Engineer: The target is a DUF3558 domain-containing protein from Actinophytocola: MTRRIGILLPLLFITTAGCTSVSAGQPRPGASESPSPDEQTSTSVSAPPARPRDIRLDDVDPCTLLPQADFAGYGLDKPGERSSDDNGASTCAWYGDLGAMDANLVTHEGVEAREGRLLQIGPADPIDGFPAYTGTLPGDDMVCFIAVDVADGQYLDVQVRLYSLPAGVDSVCDYAHQFASSIMSTLVKR

The starting binder is a nanobody, numbered sequentially along its chain: QVQLQESGGGLVQAGGSLRLSCAASGRTIRDYSMGWFRQAPGKEREFVAAISWNGGSTYDADSVKGRFAISRDNAKNTVYLQMNSLKPEDTAVYYCAASYFDGPRYDEFWYDYWGQGTQVTVSS

Computed backbone of the complex, before any changes:
């Protein structure tokens, strides 16, 4: 019920006047750095961030993508379970005591297809330089999605659903971002 | 949140056909991948078929492949299961389910909303 989230959002780094509202990790945009007028009249760059390269997901077995060394940190002690359709798209799911997570290799549409869905979708920190996006469900703070833009017409879709947060983890989306990073660490080596 | 209601079940002879419908309300189904599950008496609920949120991919359990077909009609906010060549082993309560997740998933864990179920009975 109580979510600390919205309260501590750094988006309140509105320092109209001073430097130290504080010190609390605000960007400094040089709080007194005045925006140039063209910054207000320019459209934001709408081009997506560039990928470092393309990683094709065709013919990849998603169950090979979580390093075995990472299983214990995720509370996992069983192999992942693969699901595939007749077109070769596939998902791997790992089930543990805290819930489950999966990696879905989407090969029939790019990450832009997630726009306009009911999920709350916004940017996430890039993973290995690849653009990433997070998605949440309204009213359910134990589900999070991370989509990673790996190639034209394809993306990695990581989904985490937990019964409870592990000790030391502040949100399911932080957990999901870490999990997506583990998956990407294998993909970038292929 | 979406609400799901199945219909179209009933008694049918082996070799016959039925078409199940799953009417959705509250939200449009275009935002969900959709699935059918079934539960025979004394058994765990098992996956039958699923369809992607854009309708571009379907996934069928081996036990029904070639006999059952899932489809969706987003304009009517309805998902269908066409069941042909029915066998006594297909006797079960059939449940429609919706998931925020796309992609092939056979486990009910990933489905967020469920209907009440409709009984299908196949007599020999």
């Amino acid at each position: 019920m109580t979510r600390r989230i919205g309260i501590l959002l750094p988006l309140l780094f509105i320092t109209t006047a001073g430097c130290t509202s504080v010190s609390a990790g605000q960007p400094r945009p040089g709080a007194s750095e005045s925006p140039s007028p063209d910054e207000q009249t320019s459209t934001s760059v709408s081009a997506p961030p560039a990928r470092p390269r393309d990683i094709r997901l065709d013919d990849v077995d998603p169950c090979t993508l979580l390093p075995q060394a990472d299983f214990a940190g995720y509370g996992l002690d069983k192999p992942g379970e693969r699901s595939s359709d007749d077109n070769g798209a596939s998902t791997c799911a790992w089930y543990g005591d805290l819930g489950a997570m999966d990696a879905n290799l989407v090969t029939h549409e790019g990450v832009e297809a997630r726009e306009g869905r009911l999920l709350q979708i916004g940017p996430a920190d890039p993973i290995d330089g690849f653009p990433a996006y997070t998605g949440t469900l309204p009213g359910d703070d134990m589900v999070c999605f991370i989509a990673v833009d790996v190639a034209d017409g394809q993306y990695l879709d990581v989904q985490v659903r937990l019964y409870s947060l592990p000790a030391g983890v502040d949100s399911v989306c932080d957990y999901a971002h870490q999990f997506a990073s583990s998956i990407m660490s294998t993909l970038v080596k292929r | 949140q979406v609400q799901l209601q199945e219909s179209g079940g009933g008694l049918v002879q082996a070799g016959g056909s039925l078409r199940l419908s799953c009417a959705a309300s509250g939200r449009t189904i275009r935002d969900y991948s959709m699935g059918w599950f079934r539960q025979a008496p004394g058994k765990e609920r098992e996956f039958v078929a699923a369809i992607s949120w854009n309708g571009g991919s379907t996934y069928d359990a081996d036990s029904v492949k070639g006999r059952f077909a899932i489809s969706r009609d987003n304009a009517k906010n309805t998902v269908y299961l066409q069941m042909n060549s029915l066998k006594p082993e297909d006797t079960a309560v059939y449940y429609c389910a919706a998931s925020y997740f796309d992609g092939p998933r056979y486990d009910e864990f990933w489905y967020d909303y469920w209907g009440q179920g409709t009984q299908v009975t196949v007599s020999s």

Where does it sit?

Analyst: Structures and binding outcomes here are all computed, not measured. The site is a face of target strands and adjoining loops, with acidic Glu81, Asp86 and Asp102, basic Arg117 and Arg161, and nonpolar surface around Tyr95, Leu118 and Phe145. The binder's CDR3 loop makes most of the contacts, while CDR1 and CDR2 reach target Leu118 and Arg117.

Engineer: What does the replacement D107R in CDR3 do?

Analyst: It ranks better and becomes the working design. Binder Asp107 sits near target Glu81, negative against negative. Arginine forms a salt bridge there and still rests on target Tyr95, so turning repulsion into attraction likely explains the gain. CDR2 also picks up hydrogen bonds.

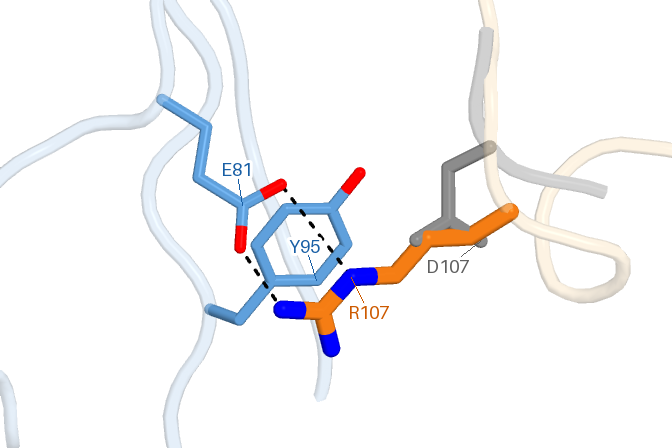
D107R beside target Glu81 and Tyr95, with the old side chain gray, the new one orange and the target blue. Throughout, dashed lines are the polar contacts of just the one model drawn; a bond that most other predictions lack is treated as absent in the text.

Engineer: How about G56A in CDR2, with Y100G, F109W and D112L in CDR3?

Analyst: That candidate ranks far worse. Glycine gives up most of binder Tyr100's contact with target Leu137, leucine cannot keep the salt bridge to target Arg161, and Ala56 loses a backbone hydrogen bond to target Asn87. Binder Trp109 reaches more neighbors, but the pose shifts, and no single replacement can be blamed.

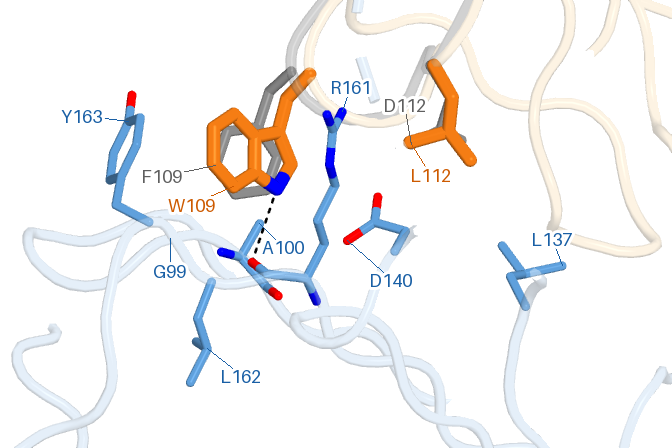
F109W and D112L near target Arg161, Leu162 and Tyr163, with the old binder overlaid on the new pose.

Engineer: And T58H in CDR2, with F101L and W110I in CDR3?

Analyst: They are predicted to be very damaging, leaving no reliable placement. Binder Phe101 normally lies against target Val143 and Phe145, Trp110 hydrogen-bonds to target Tyr95, and Thr58 to target Asp86. Shrinking both aromatics may leave their surfaces poorly covered.

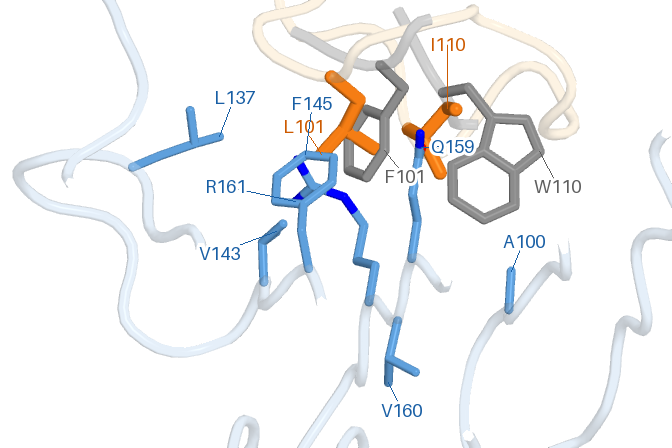
F101L and W110I with target Ala100, Val143, Phe145 and Arg161.

Engineer: What about Y100V, R105K, R107N and F109I, all in CDR3?

Analyst: The candidate ranks about the same, so the working design stays. Binder Val100 touches target Leu118 as well as Leu137, Lys105 preserves the salt bridge to target Asp102, and Ile109 fills much the same place as phenylalanine. Asn107 loses the bridge to target Glu81, perhaps offset by a new one between binder Asp102 and target Arg117.

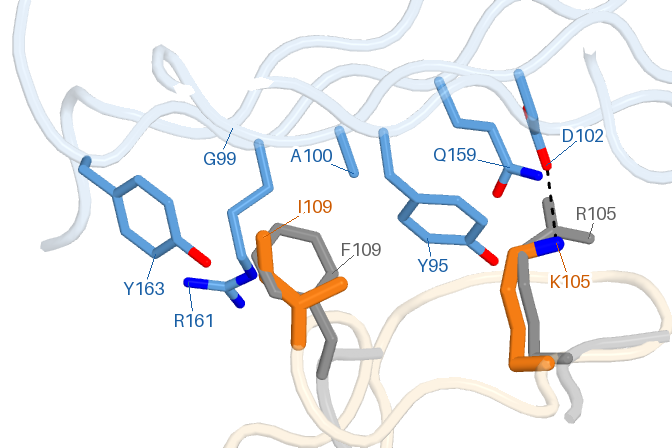
F109I and R105K near target Tyr95, Asp102 and Tyr163.

Engineer: Suppose Y100V comes with D102E, R105Y and D112N in the same loop.

Analyst: This comes out ahead in the prediction, and all four carry forward. The pose shifts, and binder Val100 adds contact with target Leu118 and a backbone hydrogen bond to target Arg117. The longer Glu102 pairs with that arginine too, although it nears acidic target Asp86. These gains may outweigh the salt bridges that binder positions 105 and 112 lose, to target Asp102 and Arg161.

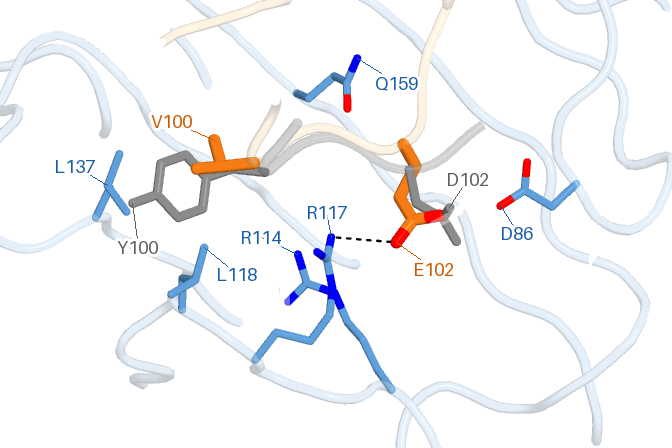
D102E and Y100V near target Asp86, Arg117, Leu118 and Leu137.

Engineer: What happens with R27T and Y32H in CDR1, plus F109S in CDR3?

Analyst: Binding is predicted to be much weaker, and the model cannot place the binder with confidence. Binder Arg27 only grazes target Leu118, but Tyr32 leans on it, and Phe109 nestles between target Tyr95 and Tyr163. A small polar serine probably cannot fill that space.

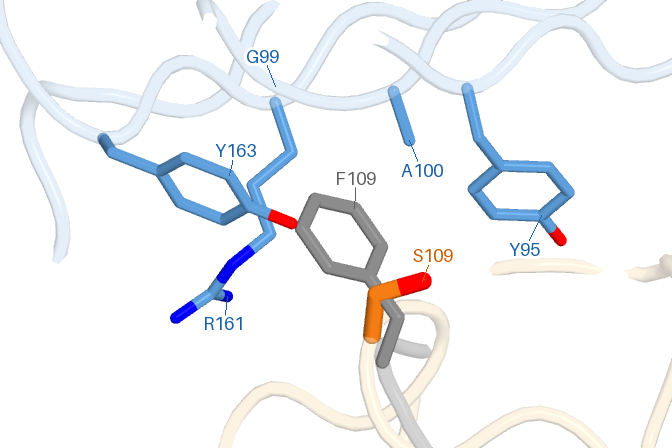
F109S among target Tyr95, Ala100, Arg161 and Tyr163.

Engineer: And D31S, Y59H and R107N, one in each CDR?

Analyst: That ranks worse. Binder Ser31 keeps target Leu118 but lets go of Arg117, His59 drops the hydrogen bond to target Asp86's backbone, and Asn107 trades the bridge to target Glu81 for a hydrogen bond to Tyr95. Since R107N also appears in a candidate that holds level, its cost may depend on the accompanying replacements.

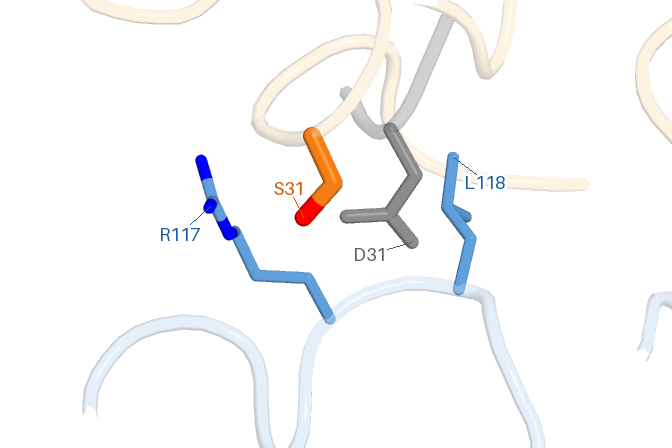
D31S beside target Arg117 and Leu118.

Engineer: How do P104V, R107G, Y111D and N112D fare in CDR3?

Analyst: They fall far behind in the prediction, and the binder docks differently. Binder position 107 loses its bridge to target Glu81, position 111 its backbone hydrogen bond to target Arg161, and Val104 has no lasting contact. Binder Asp112 ends up near target Asp86. Removing a positive charge and adding two negative ones plausibly suits this partly acidic face poorly.

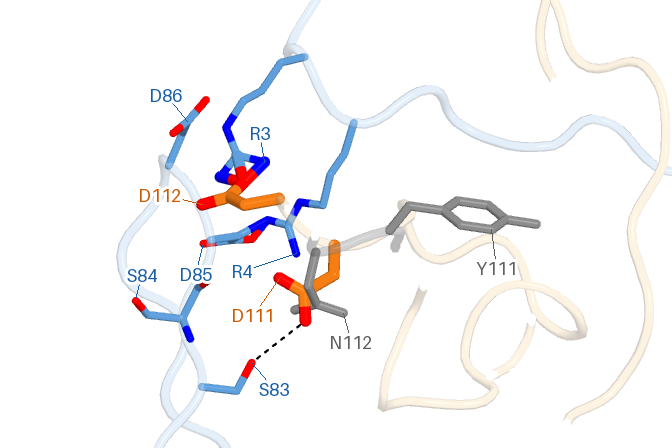
Y111D and N112D near target Ser83 and Asp86, with the old binder overlaid on the new pose.

Engineer: What of S33E in CDR1, with P104Y and F109D in CDR3?

Analyst: The set is predicted to destabilize the complex severely, with no dependable pose. Binder Ser33 and Pro104 only brush the target, whereas Phe109 is well surrounded. Aspartate there would put a charge against target Tyr95 and Ala100, a likely penalty, though the bulky Tyr104 could also interfere.

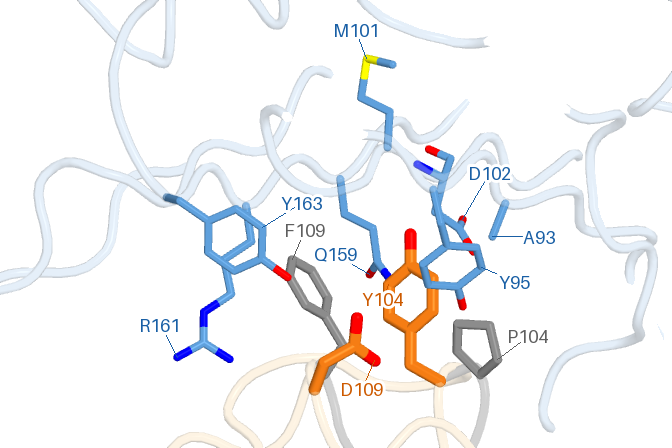
F109D and P104Y, overlaid on the earlier pose, near target Ala93, Tyr95 and Tyr163.

Engineer: And S33N, S57N and F109I, across the three CDRs?

Analyst: This candidate is predicted to bind more tightly and becomes the working design. Binder Asn57 keeps serine's hydrogen bond to target Asp86's backbone and adds one to its side chain. Ile109 retains the ring's neighbors, suggesting that nonpolar bulk is enough there. Asn33 only grazes target Asp86. The added bond may help, but no candidate isolates it.

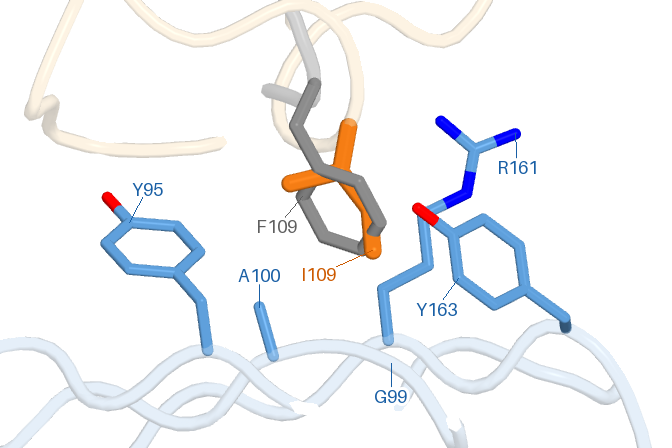
F109I among target Tyr95, Ala100, Arg161 and Tyr163.

Engineer: What about W53T in CDR2, with S99T, Y105L and Y113I in CDR3?

Analyst: They rank far worse, and the pose moves. Threonine loses binder Trp53's contact with target Arg117, where a broad ring suits the flat charged group. Leucine has no hydroxyl to keep binder Tyr105's hydrogen bond to target Asp86. Binder positions 99 and 113 make little contact either way.

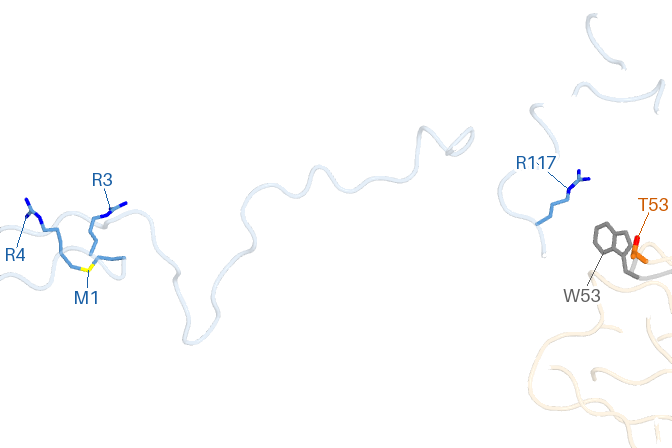
W53T with target Met1, Arg3, Arg4 and Arg117.

Engineer: Take D31Y in CDR1, N54Y in CDR2, and S99D and Y106V in CDR3.

Analyst: The prediction puts that far behind, without a trustworthy pose. Valine cannot reproduce binder Tyr106's hydrogen bond to target Glu81, and tyrosine may crowd the spot where binder Asp31 meets target Arg117 and Leu118. Binder Asn54 and Ser99 have no regular partners, so contacts say little about them.

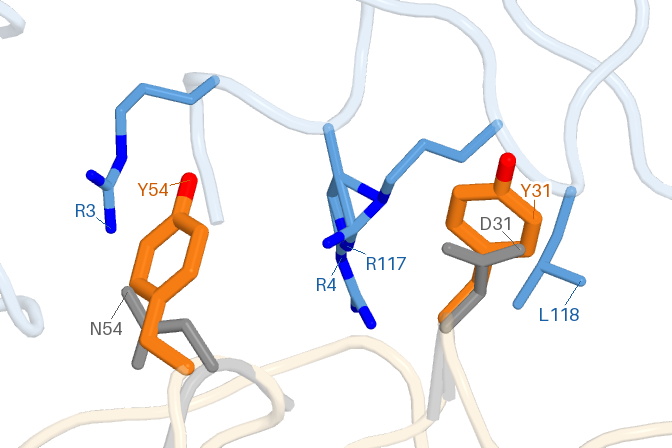
D31Y and N54Y, overlaid on the earlier pose, with target Arg3, Arg4, Arg117 and Leu118.

Engineer: What does S52G in CDR2 do alone?

Analyst: It is predicted to be tolerated, with no real change, and is not kept. Either residue merely skims target Asp86. As the pose shifts, CDR2 gains hydrogen bonds to target Asp86 and Asn87 while CDR3 loses contacts with target Gln159, which may cancel out.

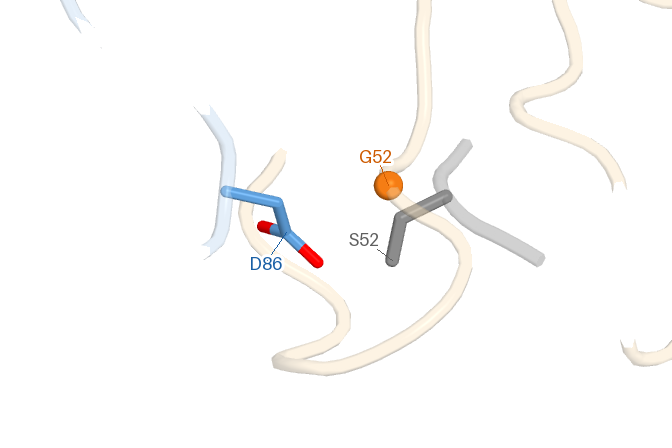
S52G beside target Asp86.

Engineer: And D31E, Y59L and Y113F, one per CDR?

Analyst: Weaker binding is predicted. Binder Glu31 adds a backbone hydrogen bond to target Arg117, and Phe113 settles against target Leu137. However, Leu59 loses tyrosine's hydrogen bond to target Asp86, and binder Asn57 loses one too. Loosening that polar cluster may cost more than the rest gains.

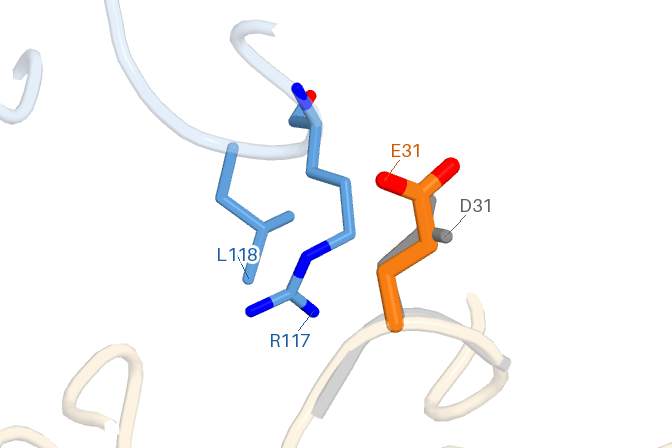
D31E beside target Arg117 and Leu118.

Engineer: How about G103L, Y105R and Y111K in CDR3?

Analyst: They are predicted to be strongly damaging, and no convincing pose emerges. Binder Gly103 and Tyr111 hydrogen-bond through their backbones to target Gln159 and Arg161. Leucine may distort the loop, and lysine brings positive charge toward that arginine. Arg105 replaces a tyrosine bonded to target Asp86, but earlier designs accommodate it, so it is a less obvious suspect.

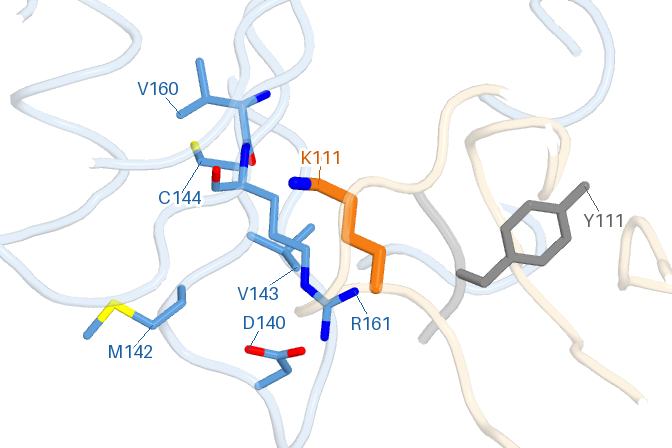
Y111K, overlaid on the earlier pose, near target Asp140, Val143 and Arg161.

Engineer: What does P104L in CDR3 do alone?

Analyst: The ranking is essentially unchanged, so proline stays. It rests on target Ala93, while leucine only brushes target Ser83 and Asp85. In the shifted pose, binder Tyr105 takes over Ala93 and Asp31 forms a salt bridge with target Arg117, perhaps balancing contacts lost by binder Trp53 and Asn57.

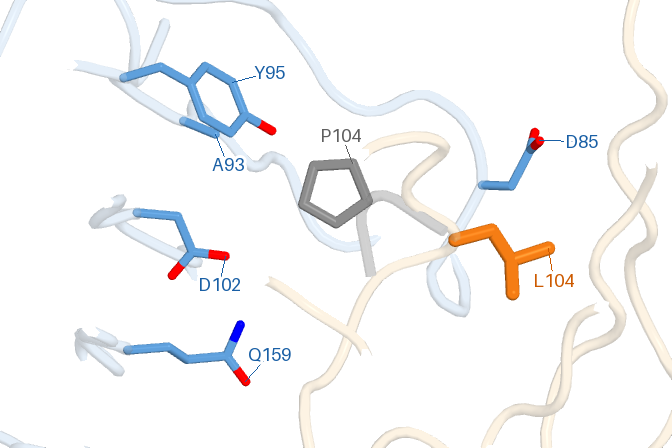
P104L near target Asp85, Ala93 and Tyr95.

Engineer: Which design is best overall?

Analyst: The one carrying S33N, S57N, Y100V, D102E, R105Y, D107R, F109I and D112N. It ranks far better than the start and has a confidently predicted interface: QVQLQESGGGLVQAGGSLRLSCAASGRTIRDYNMGWFRQAPGKEREFVAAISWNGGNTYDADSVKGRFAISRDNAKNTVYLQMNSLKPEDTAVYYCAASVFEGPYYREIWYNYWGQGTQVTVSS

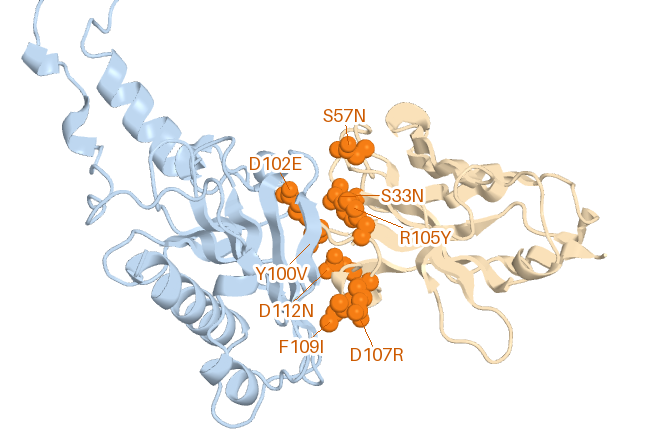
The final complex, target pale blue and binder pale orange, with side chains that differ from the start as orange spheres.

Engineer: So what does this target want from a binder?

Analyst: The predictions favor a nonpolar CDR3 core: Val100 against target Leu118 and Leu137, Phe101 against target Val143 and Phe145, and Ile109 or phenylalanine beside Trp110 near target Tyr95. The binder's backbone at 102, 103, 109 and 111 holds target Gln159 and Arg161.

Around that core, they favor Arg107 facing target Glu81, the only gain traced to one replacement, with Tyr106 alongside. Binder Asn57, Tyr59 and Tyr105 donate hydrogen bonds to target Asp86, while Asp31, Tyr32 and Trp53 cover target Arg117 and Leu118.

They disfavor an acid at binder position 107. More tentatively, since these replacements come in groups, they disfavor small polar or charged residues at 109, shrinking the aromatics at 53, 101 and 110, bulk at 103, charge at 111, and removing the donors around target Asp86.